# Designing a minibinder for an anti-sigma factor antagonist

A phenylalanine in a loop is the lone aromatic residue at this site on an anti-sigma factor antagonist from Solirubrobacterales. It shares the surface with acidic loop residues and helices bearing both greasy and charged side chains. The binder has 70 residues and meets the site with two helices joined by an aspartate-rich loop. All structures and outcomes here are computed predictions, plausible but untested by experiment.

Target sequence: MTIPSFRIRVVRNDEATHILPAGELDIATTPALEQAIETATSEPGASVVLDLRELTFMDSTGLRTLAQTNARAEADGFSLAIVRGPRQIERVLEISGLGALLPLVDASPDAESDGAPA

Starting binder: NRSRRRLRILLEVFINMFRQFSQLIDRALNGDDDDDDDDDDGFTLEELERMQQSAQNILEDFIREIERQQ

Backbone model:
């Protein structure tokens, strides 16, 4: 095991499989992300959340992976949501025009708060 | 046909991205400053070059795939 800056966390719950890549998405790291996605989408009716919040950079290879995953979701009928990442990731999506085609959602810290004020 | 339409949209996205990054790189290399004090765009020259190179690699993959199908 090397000491890579890139990691992937996979967290399953009753509603979806959450895939949380961290670090940089490029040609060296996208294969690991693609494998995680294929595993999470192997069953009919899968629901997948790709969480980009821990990414620090994404090149065009990373964009290709996101676009191909979305195309698969439409063709295979699994549910896909993509949680928006930090500013650098948002800028890449904006300049490419791909952000308008992807199922982007905001992070849901309010969903956990559930209205329990201090 | 939906798959073919999707592929065309992706190709157009990557062509436009290559153009946008080329323009951003040109502004960075000129050193002129309409407004280039910093990265109000959030991209360094190194990052722009990585984006352009990866877009070119993807376009080359598209060309290879088209040639393989012929």
């Amino acid at each position: 095991m090397t000491i890579p800056s890139f990691r992937i966390r996979v967290v399953r719950n009753d509603e979806a499989t959450h895939i949380l890549p961290a670090g940089e998405l490029d040609i060296a790291t996208t294969p690991a992300l693609e494998q995680a996605i294929e595993t999470a989408t192997s069953e009919p009716g899968a629901s997948v959340v790709l969480d980009l919040r821990e990414l620090t950079f994404m090149d065009s290879t990373g964009l290709r992976t996101l676009a191909q995953t979305n195309a698969r979701a439409e063709a295979d009928g699994f549910s896909l949501a993509i949680v928006r990442g930090p500013r650098q990731i948002e800028r890449v999506l904006e300049i490419s025009g791909l952000g308008a085609l992807l199922p982007l959602v905001d992070a849901s810290p309010d969903a956990e708060s559930d209205g329990a004020p201090a | 046909n939906r798959s073919r339409r999707r592929l065309r949209i992706l190709l157009e996205v990557f062509i436009n991205m290559f153009r946008q990054f080329s323009q951003l790189i040109d502004r960075a290399l000129n050193g002129d400053d309409d407004d280039d004090d910093d990265d109000d765009d959030g991209f360094t020259l190194e990052e722009l070059e990585r984006m352009q190179q990866s877009a070119q690699n993807i376009l080359e993959d598209f060309i290879r795939e088209i040639e393989r199908q012929q």

Each round makes one or more substitutions in the reference, which is the best binder so far.

## Round 1

Q: Binder R6, in helix 1, grazes target A71. How does R6N change affinity for the target?

A: It is predicted to leave it unchanged, so the reference stays. Asparagine also just brushes A71, suggesting that little is lost or gained.

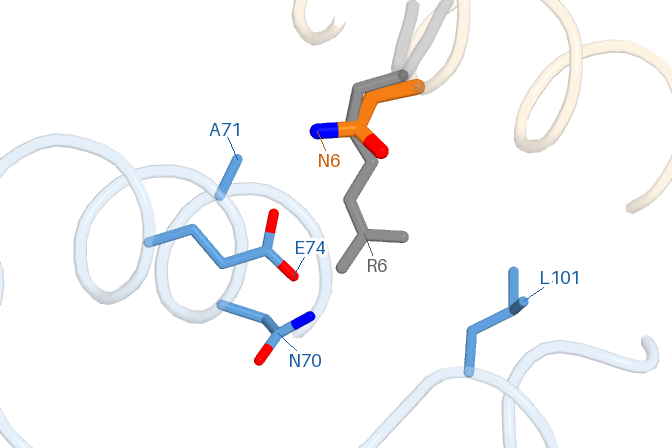
R6N near target N70, A71, E74 and L101, with the old side chain gray, the new one orange and target residues blue. The close-ups each come from a single predicted structure, whose polar contacts are dashed; the discussion ignores those that don't recur across predictions.

## Round 2

Q: Binder R50, in helix 2, forms salt bridges with target E24 and D26 and lies against target F57. What is the net effect of R50A on binding?

A: A large predicted loss, and the substitution is dropped. The variant cannot be placed reliably on the target. Alanine has neither the charge nor the reach to pair with the two acids, which likely explains the loss.

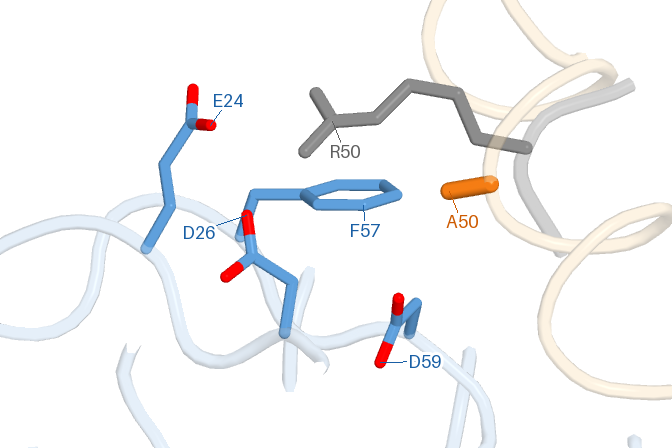
R50A overlaid on the reference pose, with target E24, D26, F57 and D59.

## Round 3

Q: In binder helix 2, E47, R50 and M51 all touch target F57. E47 also hydrogen-bonds to target Q88, R50 bridges the target's acid pair, and M51 contacts target D59, V92 and, through a backbone hydrogen bond, S60. Would E47Q+R50F+M51K bind any differently from the reference?

A: Yes, far more weakly by prediction, and the set is discarded. No dependable pose emerges. Losing the salt bridges and putting lysine into a partly greasy spot are both plausible causes, but this round cannot separate them.

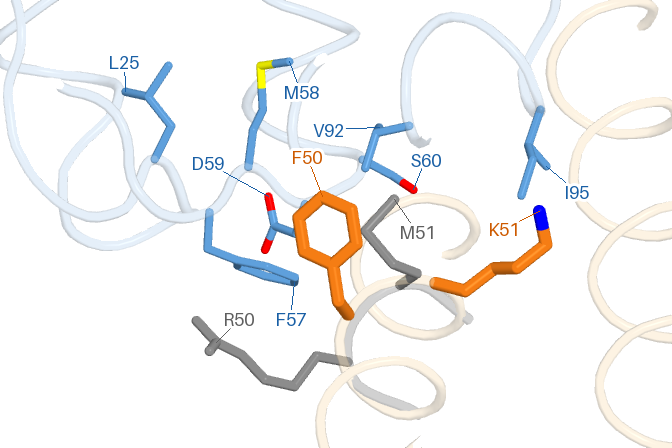
M51K and R50F overlaid on the reference pose, with target L25, F57, M58, D59, S60, V92 and I95.

## Round 4

Q: Suppose R50Y replaces the binder arginine that meets target E24, D26 and F57. Would this be a poorer binder?

A: Yes, a much poorer one is predicted, with no trustworthy pose, so R50 stays. Tyrosine could in principle stack on F57, but like alanine and phenylalanine it is uncharged. Positive charge seems to be what this position needs.

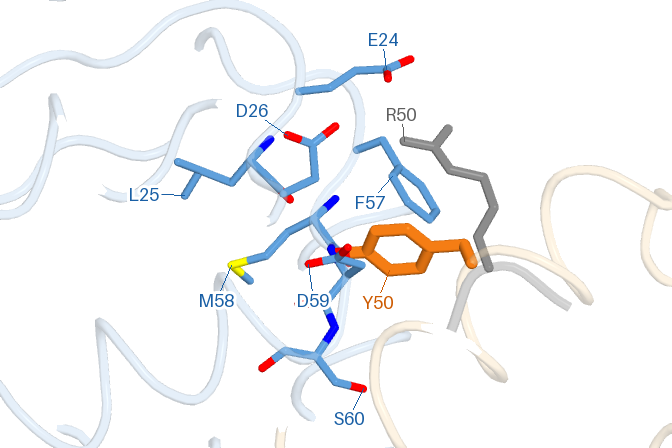
R50Y overlaid on the reference pose, with target E24, L25, D26, F57, M58, D59 and S60.

## Round 5

Q: Binder L24, in helix 1, only skims target I95. How does L24H change affinity?

A: Predicted affinity is about the same, and the reference stands. Histidine rests more fully on I95, and binder V13, F21 and F62 gain contacts with target L101, S96 and R64, respectively. Binder E47 loses its hydrogen bond to target Q88, perhaps offsetting those gains.

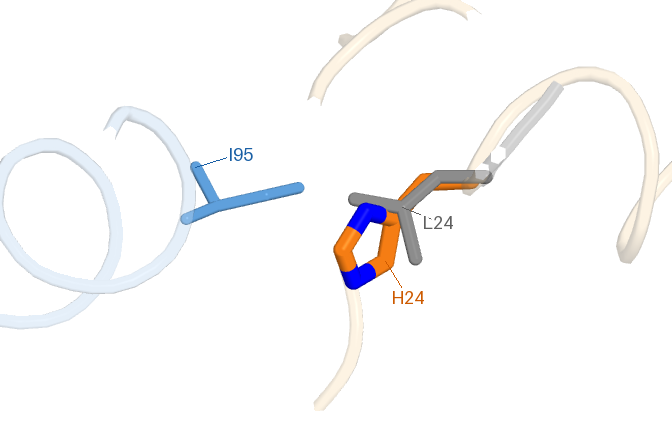
L24H beside target I95, with the old binder overlaid on the new pose.

## Round 6

Q: Binder D61, in helix 2, forms a salt bridge with target R64. What is the net effect of D61R?

A: A net loss in predicted binding, so D61 is kept. The variant's placement is uncertain, but reversing the charge probably turns attraction to R64 into repulsion.

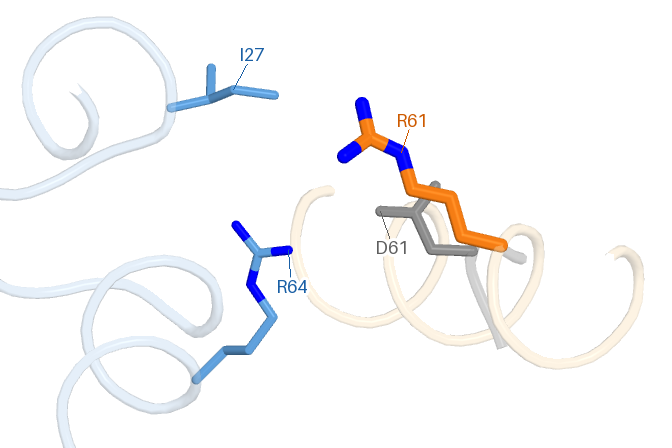
D61R with target I27 and R64.

## Round 7

Q: Binder R6 makes only glancing contact with target A71. Would R6F bind any differently from the reference?

A: No, essentially no differently in the model, and R6 remains. The ring settles against target Q68 and A71, but this extra contact apparently adds little.

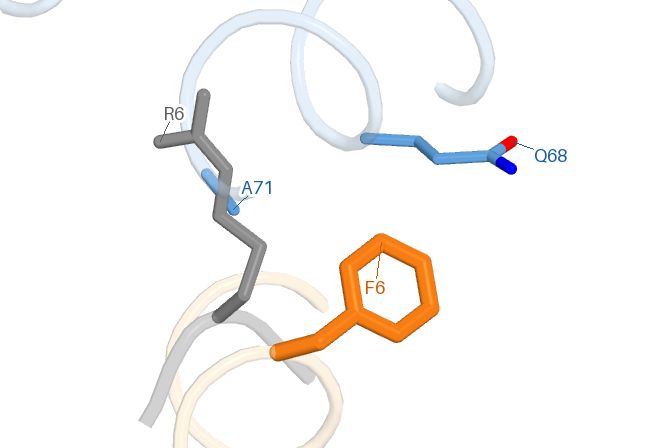
R6F with target Q68 and A71, the old binder overlaid on the new pose.

## Round 8

Q: Binder Q20, in helix 1, touches target I95, while D39, in the loop, has no lasting partner. Binder E47 touches target F57 and hydrogen-bonds to target Q88. Suppose Q20K+D39K+E47Q were present. Would this be a poorer binder?

A: No, a far better one is predicted, and it becomes the reference. K20 and Q47 keep the old contacts and K39 still has no steady partner, so contacts do not explain the gain. Each substitution makes the acidic binder less negative, which may help near the target's acids, but none can be credited alone.

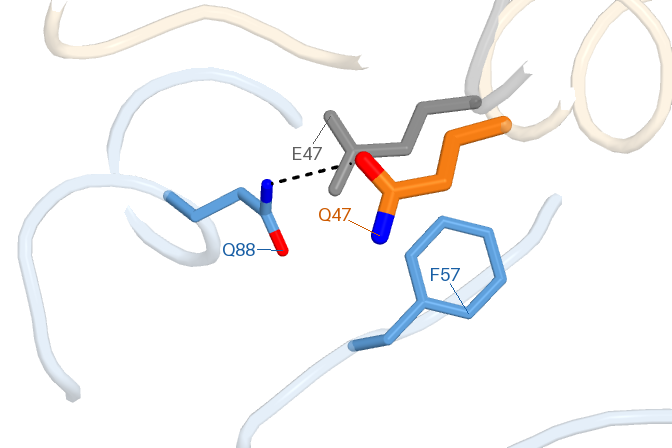
E47Q with target F57 and Q88.

## Round 9

Q: In the new reference, binder R6 forms a salt bridge with target E74. How does R6A change affinity?

A: It is predicted to lower it, so R6 is retained. Alanine merely grazes target A71, and binder D41 also loses a salt bridge to target R87. Losing the E74 bridge is a likely cause: R6N and R6F were tolerated in a design that had no such bridge to lose.

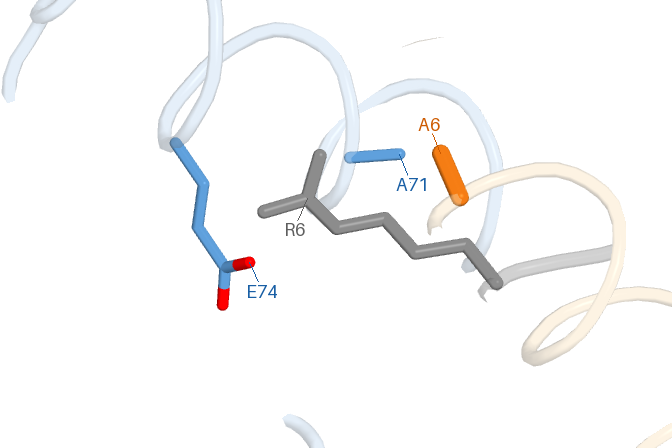
R6A with target A71 and E74.

## Round 10

Q: Binder F14, in helix 1, nestles against target S60, L63 and R64. What is the net effect of F14Y?

A: A large loss in computed binding, and F14 stays. Tyrosine keeps only the R64 contact. Its added hydroxyl probably lacks room or a polar partner here, pushing the ring away from S60 and L63.

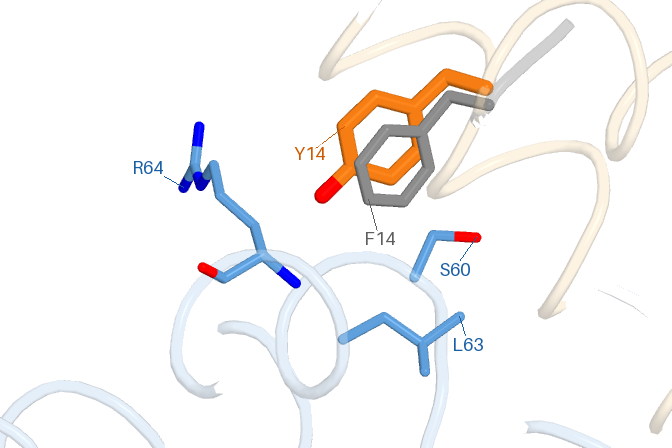
F14Y with target S60, L63 and R64.

## Round 11

Q: Binder D38, in the loop, has no persistent contact with the target. Would D38E bind any differently?

A: No, predicted binding is essentially the same, and the reference holds. Glutamate keeps the charge and likewise finds no partner, so the target presumably sees little difference.

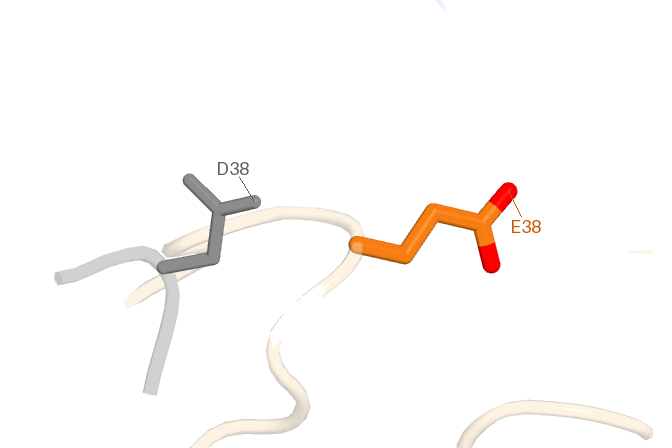
D38E, with the old binder overlaid on the new pose and no target residue near enough to draw.

## Round 12

Q: Binder loop residue D41 lies against target R87 and forms a salt bridge with it. Suppose D41M were present. Would this be a poorer binder?

A: No, it is predicted to be about as good, and the reference is unchanged. Methionine lightly brushes target Q88 and R91. The lost bridge seems dispensable, perhaps because ion pairs on flexible loops are often worth little.

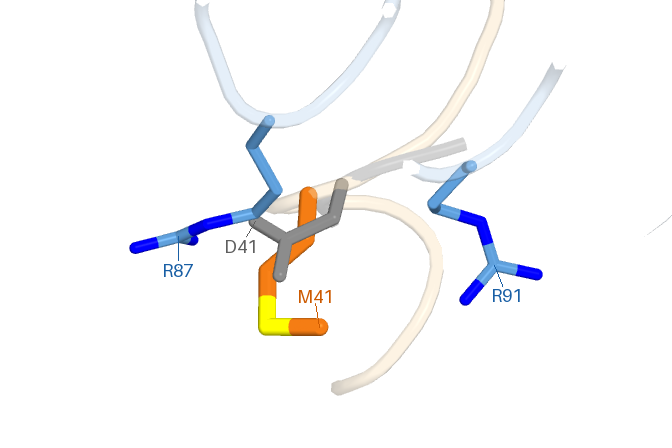
D41M with target R87 and R91.

## Round 13

Q: Binder K20 touches target I95, and binder Q47 touches target F57 while hydrogen-bonding to Q88. Binder I58, in helix 2, sits against target S60 and R64. How does K20L+Q47N+I58V change affinity?

A: It is expected to lower it, and the set is dropped. L20 and V58 keep the same neighbors, but the shorter N47 holds F57 without bonding to Q88. Binder F43 also loses touch with target Q88. That looser grip or the lost positive charge may be responsible, though no substitution is tested alone.

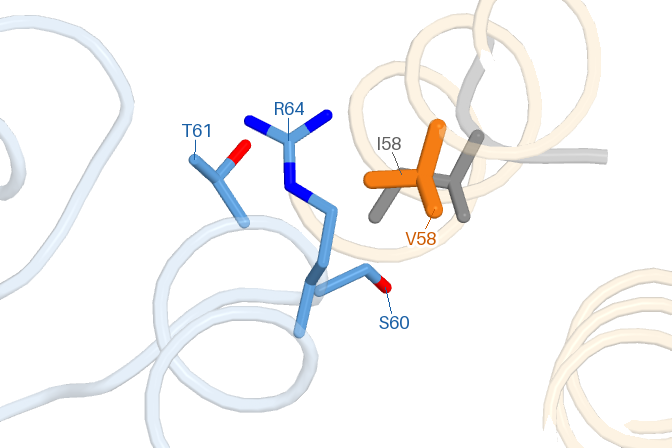
I58V with target S60, T61 and R64.

## Round 14

Q: Binder S54, in helix 2, fits against target D59 and S60, hydrogen-bonding to both the backbone and side chain of S60. What is the net effect of S54G?

A: A net loss in modelled binding, so S54 stays. Glycine scarcely reaches S60. Binder N16 gains a hydrogen bond to the backbone of target S96, while binder D41 parts from target R87. The missing hydroxyl is the likely cause, and glycine may also loosen the helix.

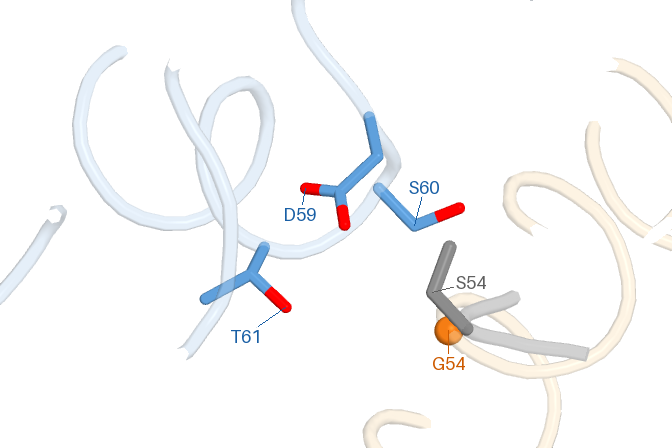
S54G with target D59, S60 and T61.

## Round 15

Q: Binder G42, in the loop, makes a backbone hydrogen bond to target Q88. Would G42I bind any differently?

A: Yes, more strongly by prediction, and it becomes the reference. Isoleucine keeps that bond and leans on target R87, Q88 and R91, although binder D41 loses its hold on R87. Long polar side chains have greasy stems, and covering them probably helps, as may a stiffer loop.

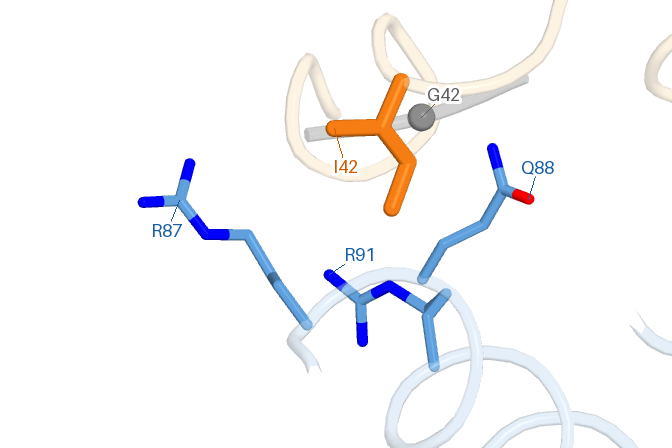
G42I with target R87, Q88 and R91.

## Round 16

Q: Binder I58 rests against target S60 and R64. Suppose I58N were present. Would this be a poorer binder?

A: No, a better one is predicted, and it becomes the reference. Asparagine still touches S60 and hydrogen-bonds to target T61 and R64, which neither an isoleucine nor a valine side chain can do. That likely suits this polar patch.

Other contacts shift too. Binder I9, L10 and V13 pick up target L101, R64 and L63, respectively. Binder R6 loses its bridge to target E74, F14 its contact with target L63, and M51 its backbone bond to target S60.

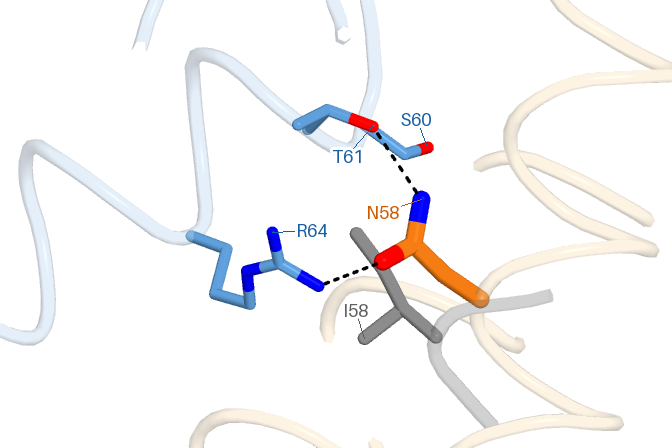
I58N with target S60, T61 and R64.

## Round 17

Q: Binder R19, in helix 1, has no steady partner on the target. How does R19A change affinity?

A: It is predicted to leave it about the same, so R19 stays. Alanine makes no lasting contact either, suggesting that the position lies outside the interface.

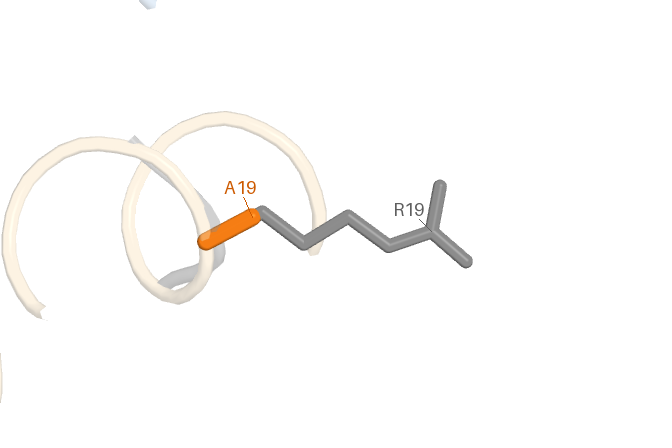
R19A, with no target residue near enough to draw.

## What this target wants

The best design carries Q20K+D39K+G42I+E47Q+I58N. It is predicted to bind far better than the starting binder, and its interface is modelled with confidence.

Final binder: NRSRRRLRILLEVFINMFRKFSQLIDRALNGDDDDDDDKDDIFTLEQLERMQQSAQNNLEDFIREIERQQ

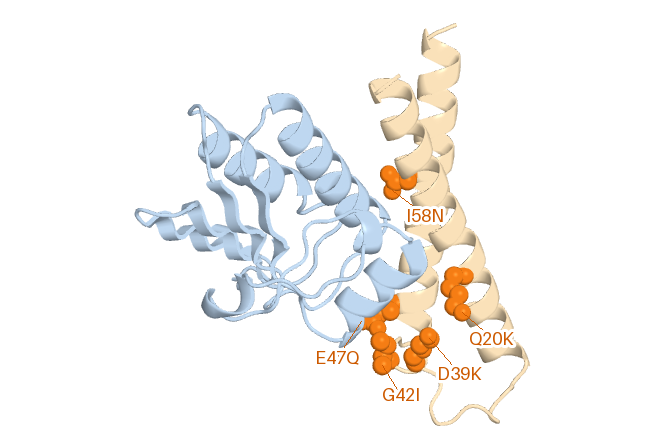
The final complex, with the target pale blue, the binder pale orange and side chains that differ from the start as orange spheres.

In binder helix 2, the predictions favor arginine at 50 to pair with target E24 and D26, and small hydrogen-bonding side chains, S54 and N58, for the polar patch of target D59, S60, T61 and R64. Binder Q47 and M51 flank target F57, with glutamine long enough to reach target Q88.

In helix 1, they favor phenylalanine at 14, against target S60 and R64. Binder V13, M17 and F21, with loop residue F43, cover the greasy surface around target L63, V92 and I95, though these positions are untested. In the loop, hydrophobic isoleucine is favored over glycine at 42. The less negative combination of K20, K39 and Q47 is favored as a group, even though both lysines end up near target R91.

The predictions argue against removing the charge at binder position 50, adding a hydroxyl at 14, removing the side chain at 54, placing arginine at 61, or cutting R6 to alanine where it bridges to target E74. The substitutions tried at 19, 24, 38 and 41 make little predicted difference.